The most distinctive feature of this site is an arginine at the very end of the target chain, a mobile positive charge beside a helix that offers asparagine, alanine and valine. The target is ADP-ribose pyrophosphatase from Wenxinia, an enzyme that splits ADP-ribose, and the chain shown may be only one domain of it. The binder is a 94-residue minibinder. All the structures and outcomes described here are computed, not measured, so whether any of these designs really binds is unknown.

Target sequence: MERKLEPAATSHNRAAFDGAKVALFVGERLVIMRRDDRPDIDYPGLLDFPGGGREGDETPLETVVRETREEVGLRLTEADMVWRRDFVSVSAPGWTVWFYVARLSASAEADIVLGDEGQGWELMTPHSFLSRSDAVPSLQHRLAVWLNGR
Starting binder sequence: MLSEKQREALLALADALKKLADEAKEKGEDDLHDKYLKIRDAALAYAKNGTEKDKKKVRDDAETLLDGAEFVVTDDGGAHLIDEKIGQVIPVVQ

Backbone model:
């Protein structure tokens, strides 16, 4: 279906969310980040997707667009999003988190610029990311949900 | 239609499930042993026949028997069981 992504419009959870993440394809591979290796954060040192916490009155789309630009220098628009879904936060049940899938051409690899946070970035195929024992489990699961067409 | 890489990944997944089933049996976890073998048999049938019905059986068995695990076959030739809290259910041999 070629209809554009609709704004978040469900009767609950749209205005009350904790953060947003994106499975971001550059060509056939995902942009993967490595979380800071600090004992005071969740999942220290694990492989992660671009994204982060809500600021102010942001929508989920605004959150993930801002975070992706800050973290890896890539500019996403609504048109780049091919899928979105809310989930219950694993680390903070009772809060909603948003998960997007986006696609950019392979040429966007040249535009990636690591921001000030995290330990680096790399490109991984879905198979490679799903195979890792050092990836954030909920992100592996949410990618799998999308791949299954749920 | 399964690619050759996807079929090989399914067979490897089935072998890993048998290994996990054997380990569960050694620990006296008979219910878990039976669950791994049921998913293994479904994965072998999917590897053999390649139908959407067989794929659905693996997904349904994984979800039901392993408390919501997602079974997925990737276009680039992987086959995975994924739990939301622990991640991959089957350790990949490096």
């Amino acid at each position: 279906m070629e209809r554009k992504l609709e704004p978040a419009a469900t009767s609950h959870n749209r205005a009350a969310f904790d953060g947003a993440k994106v499975a971001l394809f550059v060509g056939e591979r995902l942009v993967i980040m490595r979380r800071d290796d600090r004992p005071d954060i969740d999942y220290p040192g694990l492989l992660d997707f671009p994204g982060g916490g809500r600021e102010g009155d942001e929508t989920p789309l605004e959150t993930v667009v801002r975070e992706t630009r800050e973290e890896v220098g890539l500019r996403l628009t609504e048109a780049d999003m091919v899928w979105r879904r809310d989930f219950v936060s694993v680390s903070a049940p009772g809060w909603t988190v948003w998960f997007y899938v986006a696609r950019l051409s392979a040429s966007a690899e040249a535009d990636i610029v690591l921001g000030d946070e995290g330990q680096g970035w790399e490109l991984m195929t879905p198979h490679s990311f799903l195979s890792r024992s050092d990836a954030v489990p909920s992100l592996q699961h949410r990618l799998a949900v999308w791949l299954n067409g749920r | 239609m399964l690619s050759e890489k996807q079929r090989e990944a399914l067979l490897a997944l089935a072998d890993a499930l048998k290994k996990l089933a054997d380990e569960a049996k050694e620990k006296g976890e008979d219910d878990l042993h039976d669950k791994y073998l049921k998913i293994r048999d479904a994965a072998l049938a999917y590897a053999k026949n390649g139908t959407e019905k067989d794929k659905k059986k693996v997904r349904d068995d994984a979800e039901t028997l392993l408390d919501g695990a997602e079974f997925v076959v990737t276009d680039d030739g992987g086959a995975h069981l994924i739990d939301e809290k622990i991640g991959q259910v089957i350790p990949v041999v490096q």

That arginine is R150 of the target. In the starting model, the binder's E70 forms a salt bridge with it, hydrogen-bonds to target N148 and lies against H141, A144 and V145. E70 begins a strand that continues through F71, V72 and T74, and a second strand carries H80 and I82 across target H127, L130, S131, Q140 and H141. Loops supply D76, which hydrogen-bonds to target T125, and E84, which pairs with R142. Binder R59, on a helix, reaches N148 but sits near the like charge of R150. The starting design is the first running best, and each step below changes one binder residue of whichever design holds that place.

The first step is D to I at position 83, in the loop after the second strand. D83 has only slight contact with target P137 and H141. The mutation is predicted to be strongly deleterious, and the running best stays as it was. The model finds no reliable placement for I83, perhaps because a greasy side chain gains little where there is so little target surface to cover.

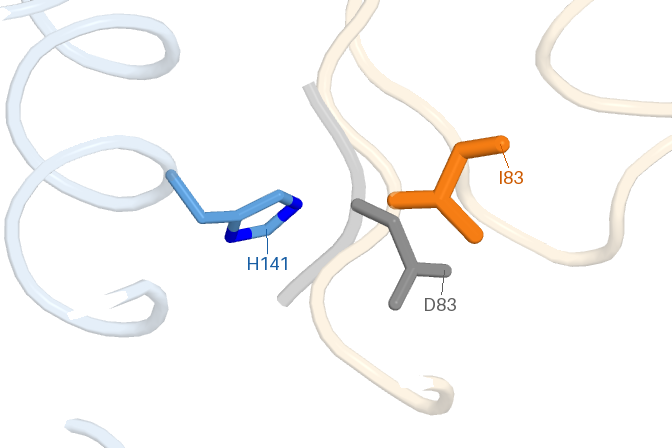
D83I close-up with target H141; the old side chain is gray, the new one orange and the target blue. Here and below, any dashes link polar atoms that lie close in one sampled model; a bond that most other predictions lack is treated as absent in the text.

The next step is E to Q at position 70, the residue that bridges to R150 and bonds to N148. This mutation is predicted to boost binding, and the design carrying Q70 becomes the running best. Q70 keeps the N148 hydrogen bond and the contacts with H141, A144 and V145, but gives up the salt bridge. Elsewhere, binder Q88 now bonds to the backbone of target L130. The contacts don't fully explain the gain; one inference is that a neutral amide pays less than a charge to be buried here.

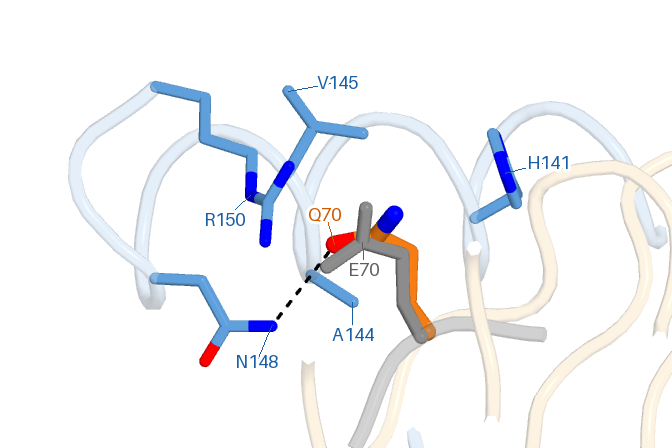
E70Q close-up with target H141, A144, V145, N148 and R150.

Position 70 changes again, Q to N, starting from the contacts just described. The mutation is predicted to diminish binding severely, so Q70 stays. N70 still hydrogen-bonds to N148 and touches A144, but loses H141 and V145, and the backbone bond from binder G68 to H141 disappears too. Asparagine carries the same amide on a shorter side chain, which probably leaves it short of part of this surface.

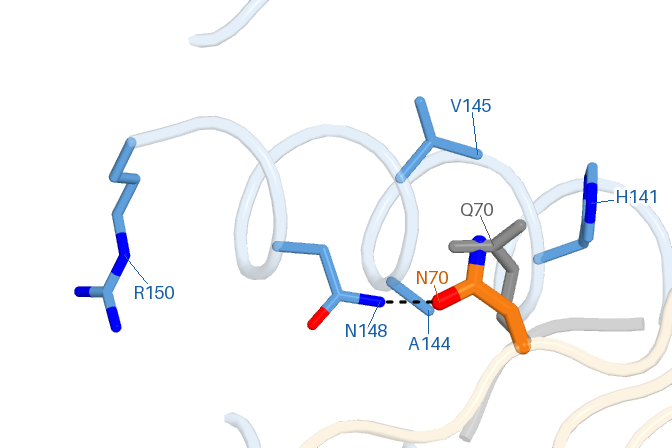
Q70N close-up with target H141, A144, V145, N148 and R150.

At position 59, on the third helix, the step is R to H. R59 hydrogen-bonds to target N148 and rests against it. The mutation is predicted to be neutral, and the running best is unchanged. H59 keeps the contact with N148 but not the hydrogen bond, which suggests that this bond adds little.

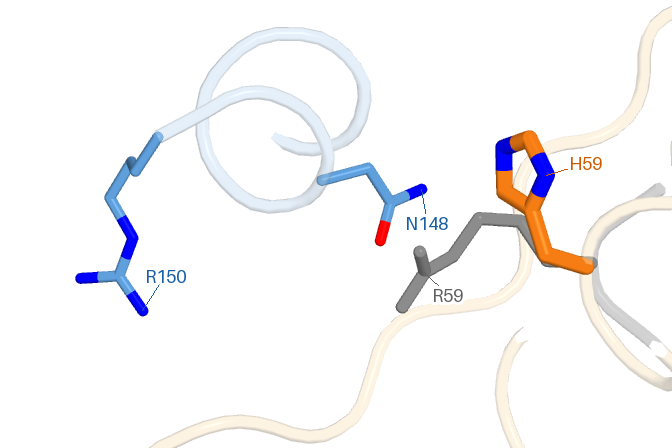
R59H close-up with target N148 and R150.

Next comes G to K at position 87, in the loop where the binder passes close to target P137 and Q140 with little real contact. The mutation is predicted to be strongly deleterious and is not kept. K87 has no dependable position in the model. Glycine has no side chain, so a long, charged one may simply not fit here.

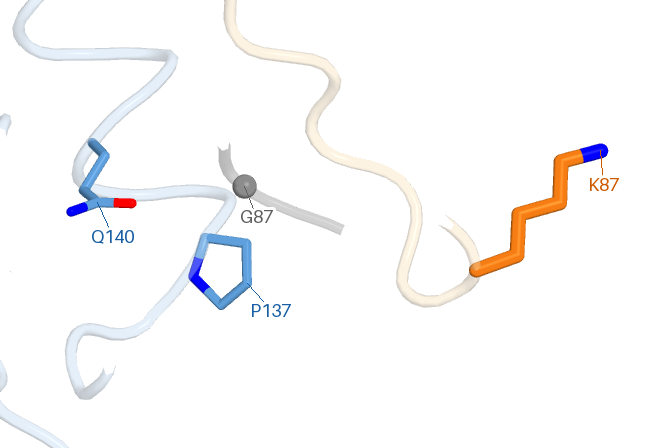
G87K close-up with target P137 and Q140, the variant laid onto the earlier design's pose.

One residue along, the step is Q to P at position 88, where the glutamine side chain hydrogen-bonds to the backbone of target L130. The mutation is predicted to be beneficial, and the design with both Q70 and P88 is the new running best. P88 loses that bond and lies against Q140 instead. Binder T74 now meets P126 and binder H80 sits against H127, while the salt bridge from E84 to R142 is gone. Proline stiffens its own stretch of backbone, so a steadier loop may be part of the reason.

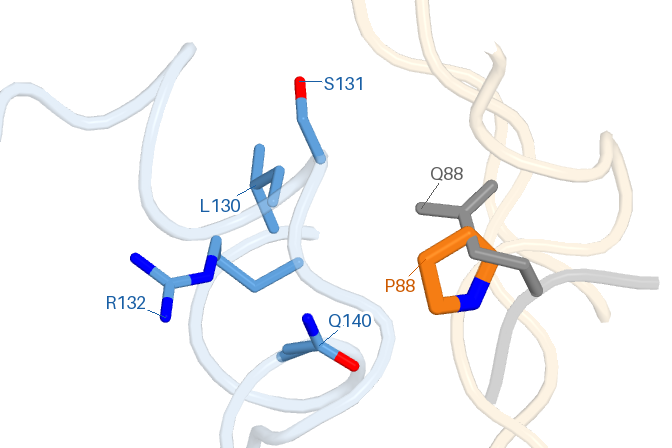
Q88P close-up with target L130, S131, R132 and Q140.

In the loop between the two strands, the step is D to Y at position 76. D76 hydrogen-bonds to target T125 and to the backbone of H127, and also lies against H127. The mutation is predicted to be deleterious, and D76 remains. Y76 holds no steady contact with the target. T74 loses P126, and although the E84 to R142 salt bridge returns, it doesn't make up the difference. A bulky aromatic ring is probably a poor substitute for a small, charged hydrogen-bonding group.

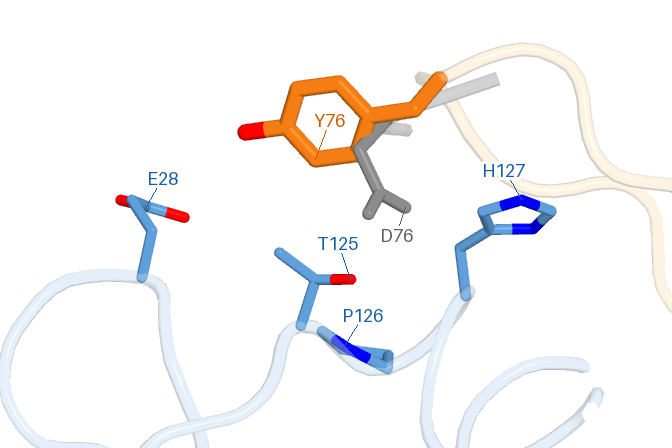
D76Y close-up with target E28, T125, P126 and H127.

Position 83 returns with D to H; the aspartate is still only lightly in touch with P137 and H141. This mutation is predicted to be neutral, and the running best keeps D83. H83 has the same slight contacts. Since histidine is polar, its tolerance fits the idea that it was isoleucine's greasiness, not the loss of aspartate, that did the harm.

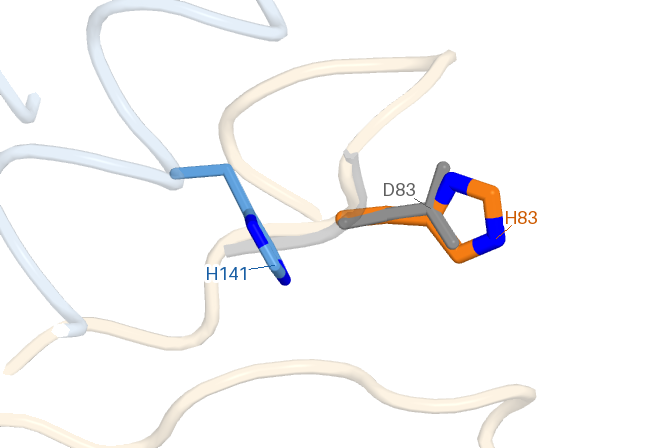
D83H close-up with target H141.

The step at position 86 is I to T, in the same loop, where I86 only grazes target P137. The prediction is no real change, so I86 stays. T86 grazes P137 just as lightly, and a side chain with so little to touch probably has little to lose.

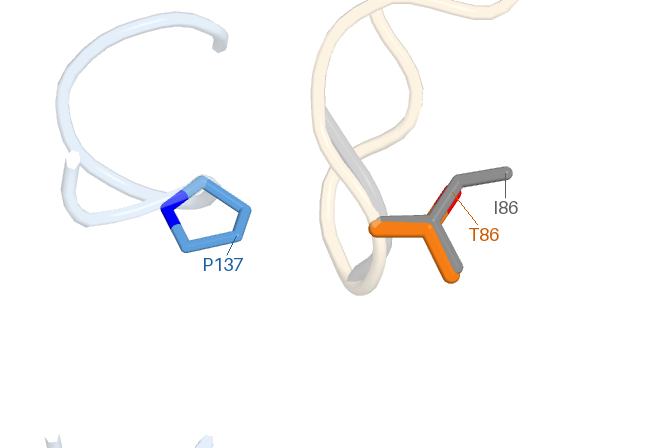
I86T close-up with target P137.

Back on the helix, the step is R to N at position 59. R59 hydrogen-bonds to the backbone of target N148 and lies against that residue. The mutation is predicted to be neutral and is not carried forward. N59 reaches N148 with a hydrogen bond but without the broader contact, as might be expected of a smaller side chain.

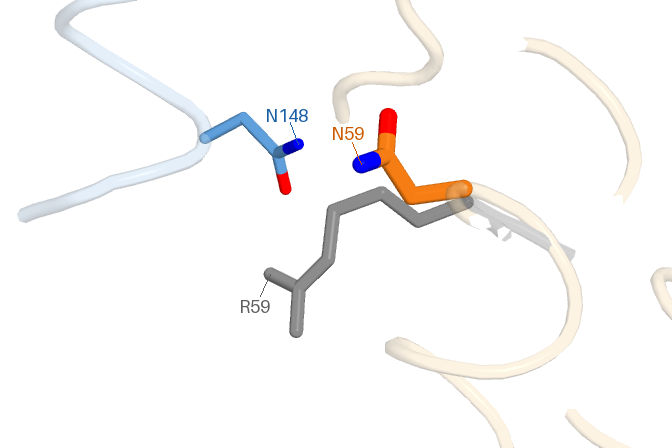
R59N close-up with target N148.

On the second strand, the step is H to M at position 80. The binder's H80 hydrogen-bonds to target H127 and lies against H127, L130 and S131. The mutation is predicted to diminish binding, and H80 stays. M80 still covers H127 and L130, but it loses S131 and the hydrogen bond, and T74 loses P126. Methionine is nonpolar and can't replace that bond, a likely part of the cost.

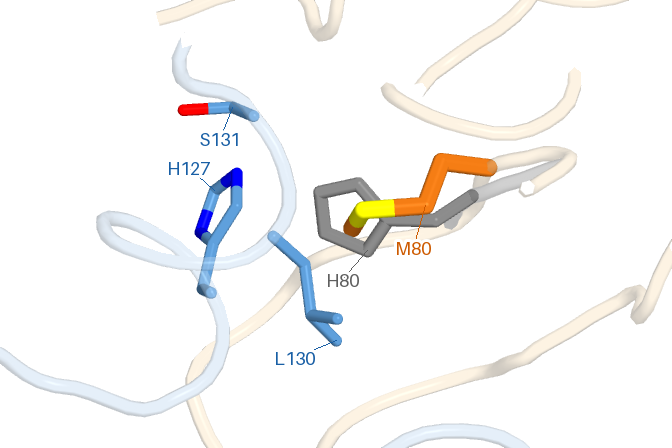
H80M close-up with target H127, L130 and S131.

Position 59 comes up once more, R to L, with the arginine bonded to the backbone of N148 and resting on the residue. The outcome is predicted to be neutral, and R59 stays. L59 keeps the contact with N148 and forms no hydrogen bond, so neither charge nor polarity seems to be required here.

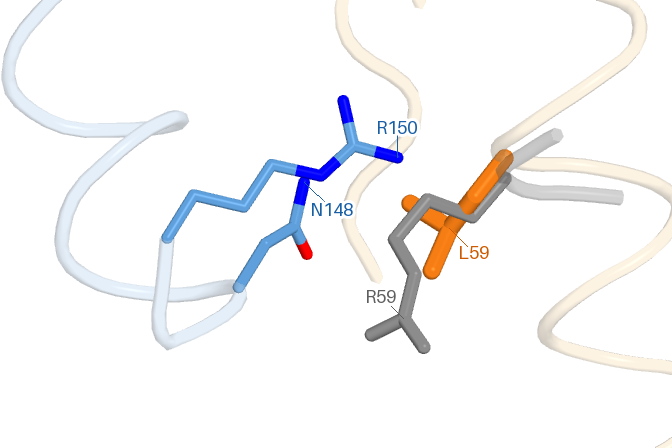
R59L close-up with target N148 and R150.

The step at position 71, on the first strand, is F to W. F71 meets the target through its backbone, which hydrogen-bonds to N148; its side chain has no listed target contact. The mutation is predicted to be strongly deleterious and is dropped. W71 keeps the backbone bond, and neighboring V72 and I82 even gain contacts with N148 and A144, so the interface doesn't explain the loss. Tryptophan's larger size may disturb the binder itself.

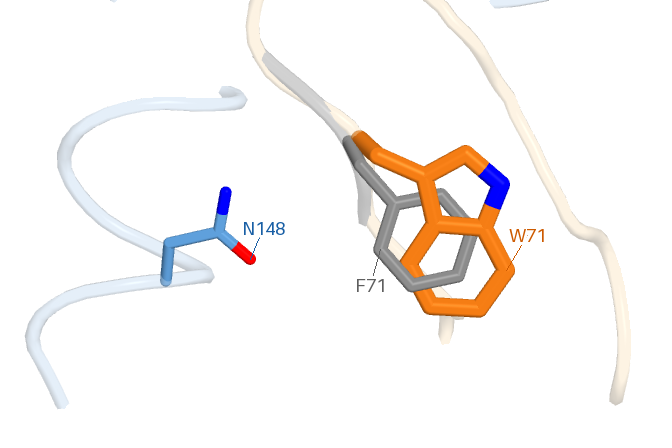
F71W close-up with target N148.

Position 80 is changed again, H to Y, from a histidine that bonds to H127 and touches H127, L130 and S131. The mutation is predicted to be deleterious, and H80 holds its place. Y80 keeps L130 and S131 and bonds to the backbone of H127, but no longer lies against that residue. T74 loses P126, while E84 regains R142. Tyrosine is aromatic and polar too, so its greater bulk is the likelier problem.

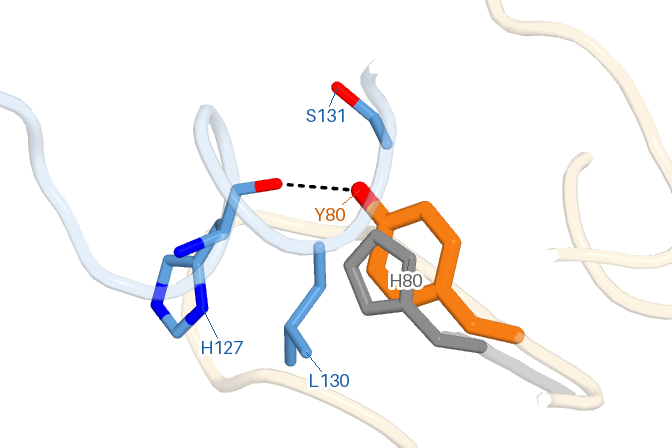
H80Y close-up with target H127, L130 and S131.

At position 86 the step is I to M, at the residue that just grazes P137. It is predicted to make no meaningful difference, and the running best stands. M86 touches P137 as lightly as before, which suits a spot where side-chain shape seems to matter little.

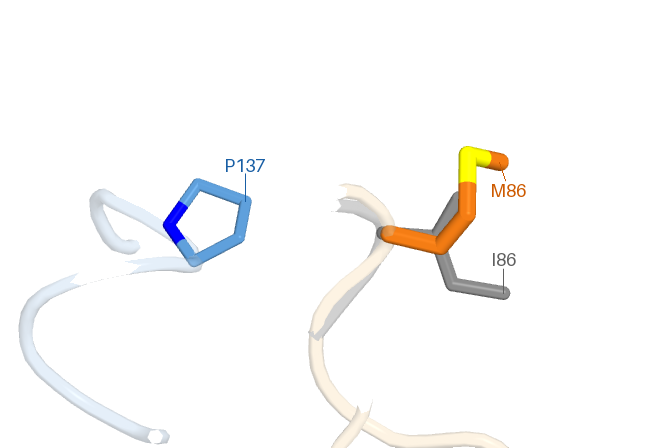
I86M close-up with target P137.

At position 71 the step is F to N, at the residue whose backbone bonds to N148. The mutation is predicted to be strongly deleterious, and F71 is kept. The model gives N71 no trustworthy placement. Replacing a large aromatic side chain with a small polar one may well cost the binder support of its own.

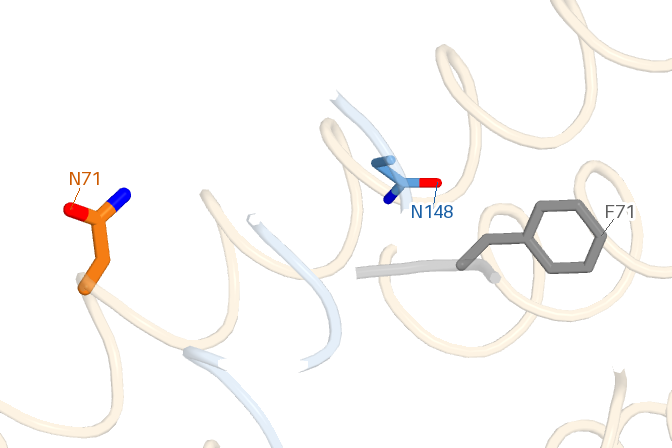
F71N close-up with target N148, the variant laid onto the earlier design's pose.

The overall best is therefore the starting design with two mutations, E70Q and Q88P, and together they are predicted to improve binding by a large margin over the start.

Final binder sequence: MLSEKQREALLALADALKKLADEAKEKGEDDLHDKYLKIRDAALAYAKNGTEKDKKKVRDDAETLLDGAQFVVTDDGGAHLIDEKIGPVIPVVQ

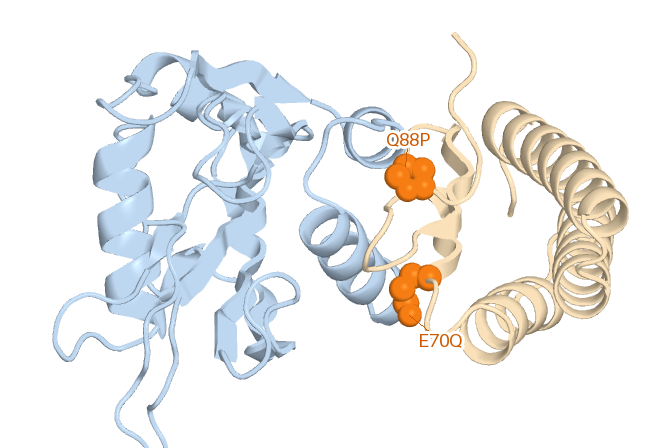
The whole final complex, target pale blue and binder pale orange, with the side chains that differ from the start as orange spheres.

What does this target want from a binder? Along the helix that ends near N148, the predictions favor a neutral side chain at position 70 that is long enough to reach H141, A144 and V145 while bonding to N148: glutamine does better than glutamate or asparagine. In the final model, binder D75 forms the salt bridge with R150 instead. Position 71 favors phenylalanine, with both a larger aromatic and a small polar residue predicted to do much worse.

Around H127, the predictions favor aspartate at 76 and histidine at 80, small or mid-sized polar groups that can hydrogen-bond. V72, T74 and I82 add contacts with the helices, and E84 adds contacts with V90, S138 and H141, but none of these four was varied, so their importance is only inferred. The salt bridge from E84 to R142 seems dispensable, as it is missing from the best design and present in two weaker ones.

At the loop near P137 and Q140, the predictions favor proline over glutamine at 88 and glycine over lysine at 87. Position 83 accepts aspartate or histidine but not isoleucine. Positions 59 and 86 tolerate every residue tried, so they are natural places to adjust other properties. The habits to avoid are burying a charge just because an opposite one is near, shortening a side chain that spans several contacts, and adding bulk or grease where the target offers little to touch.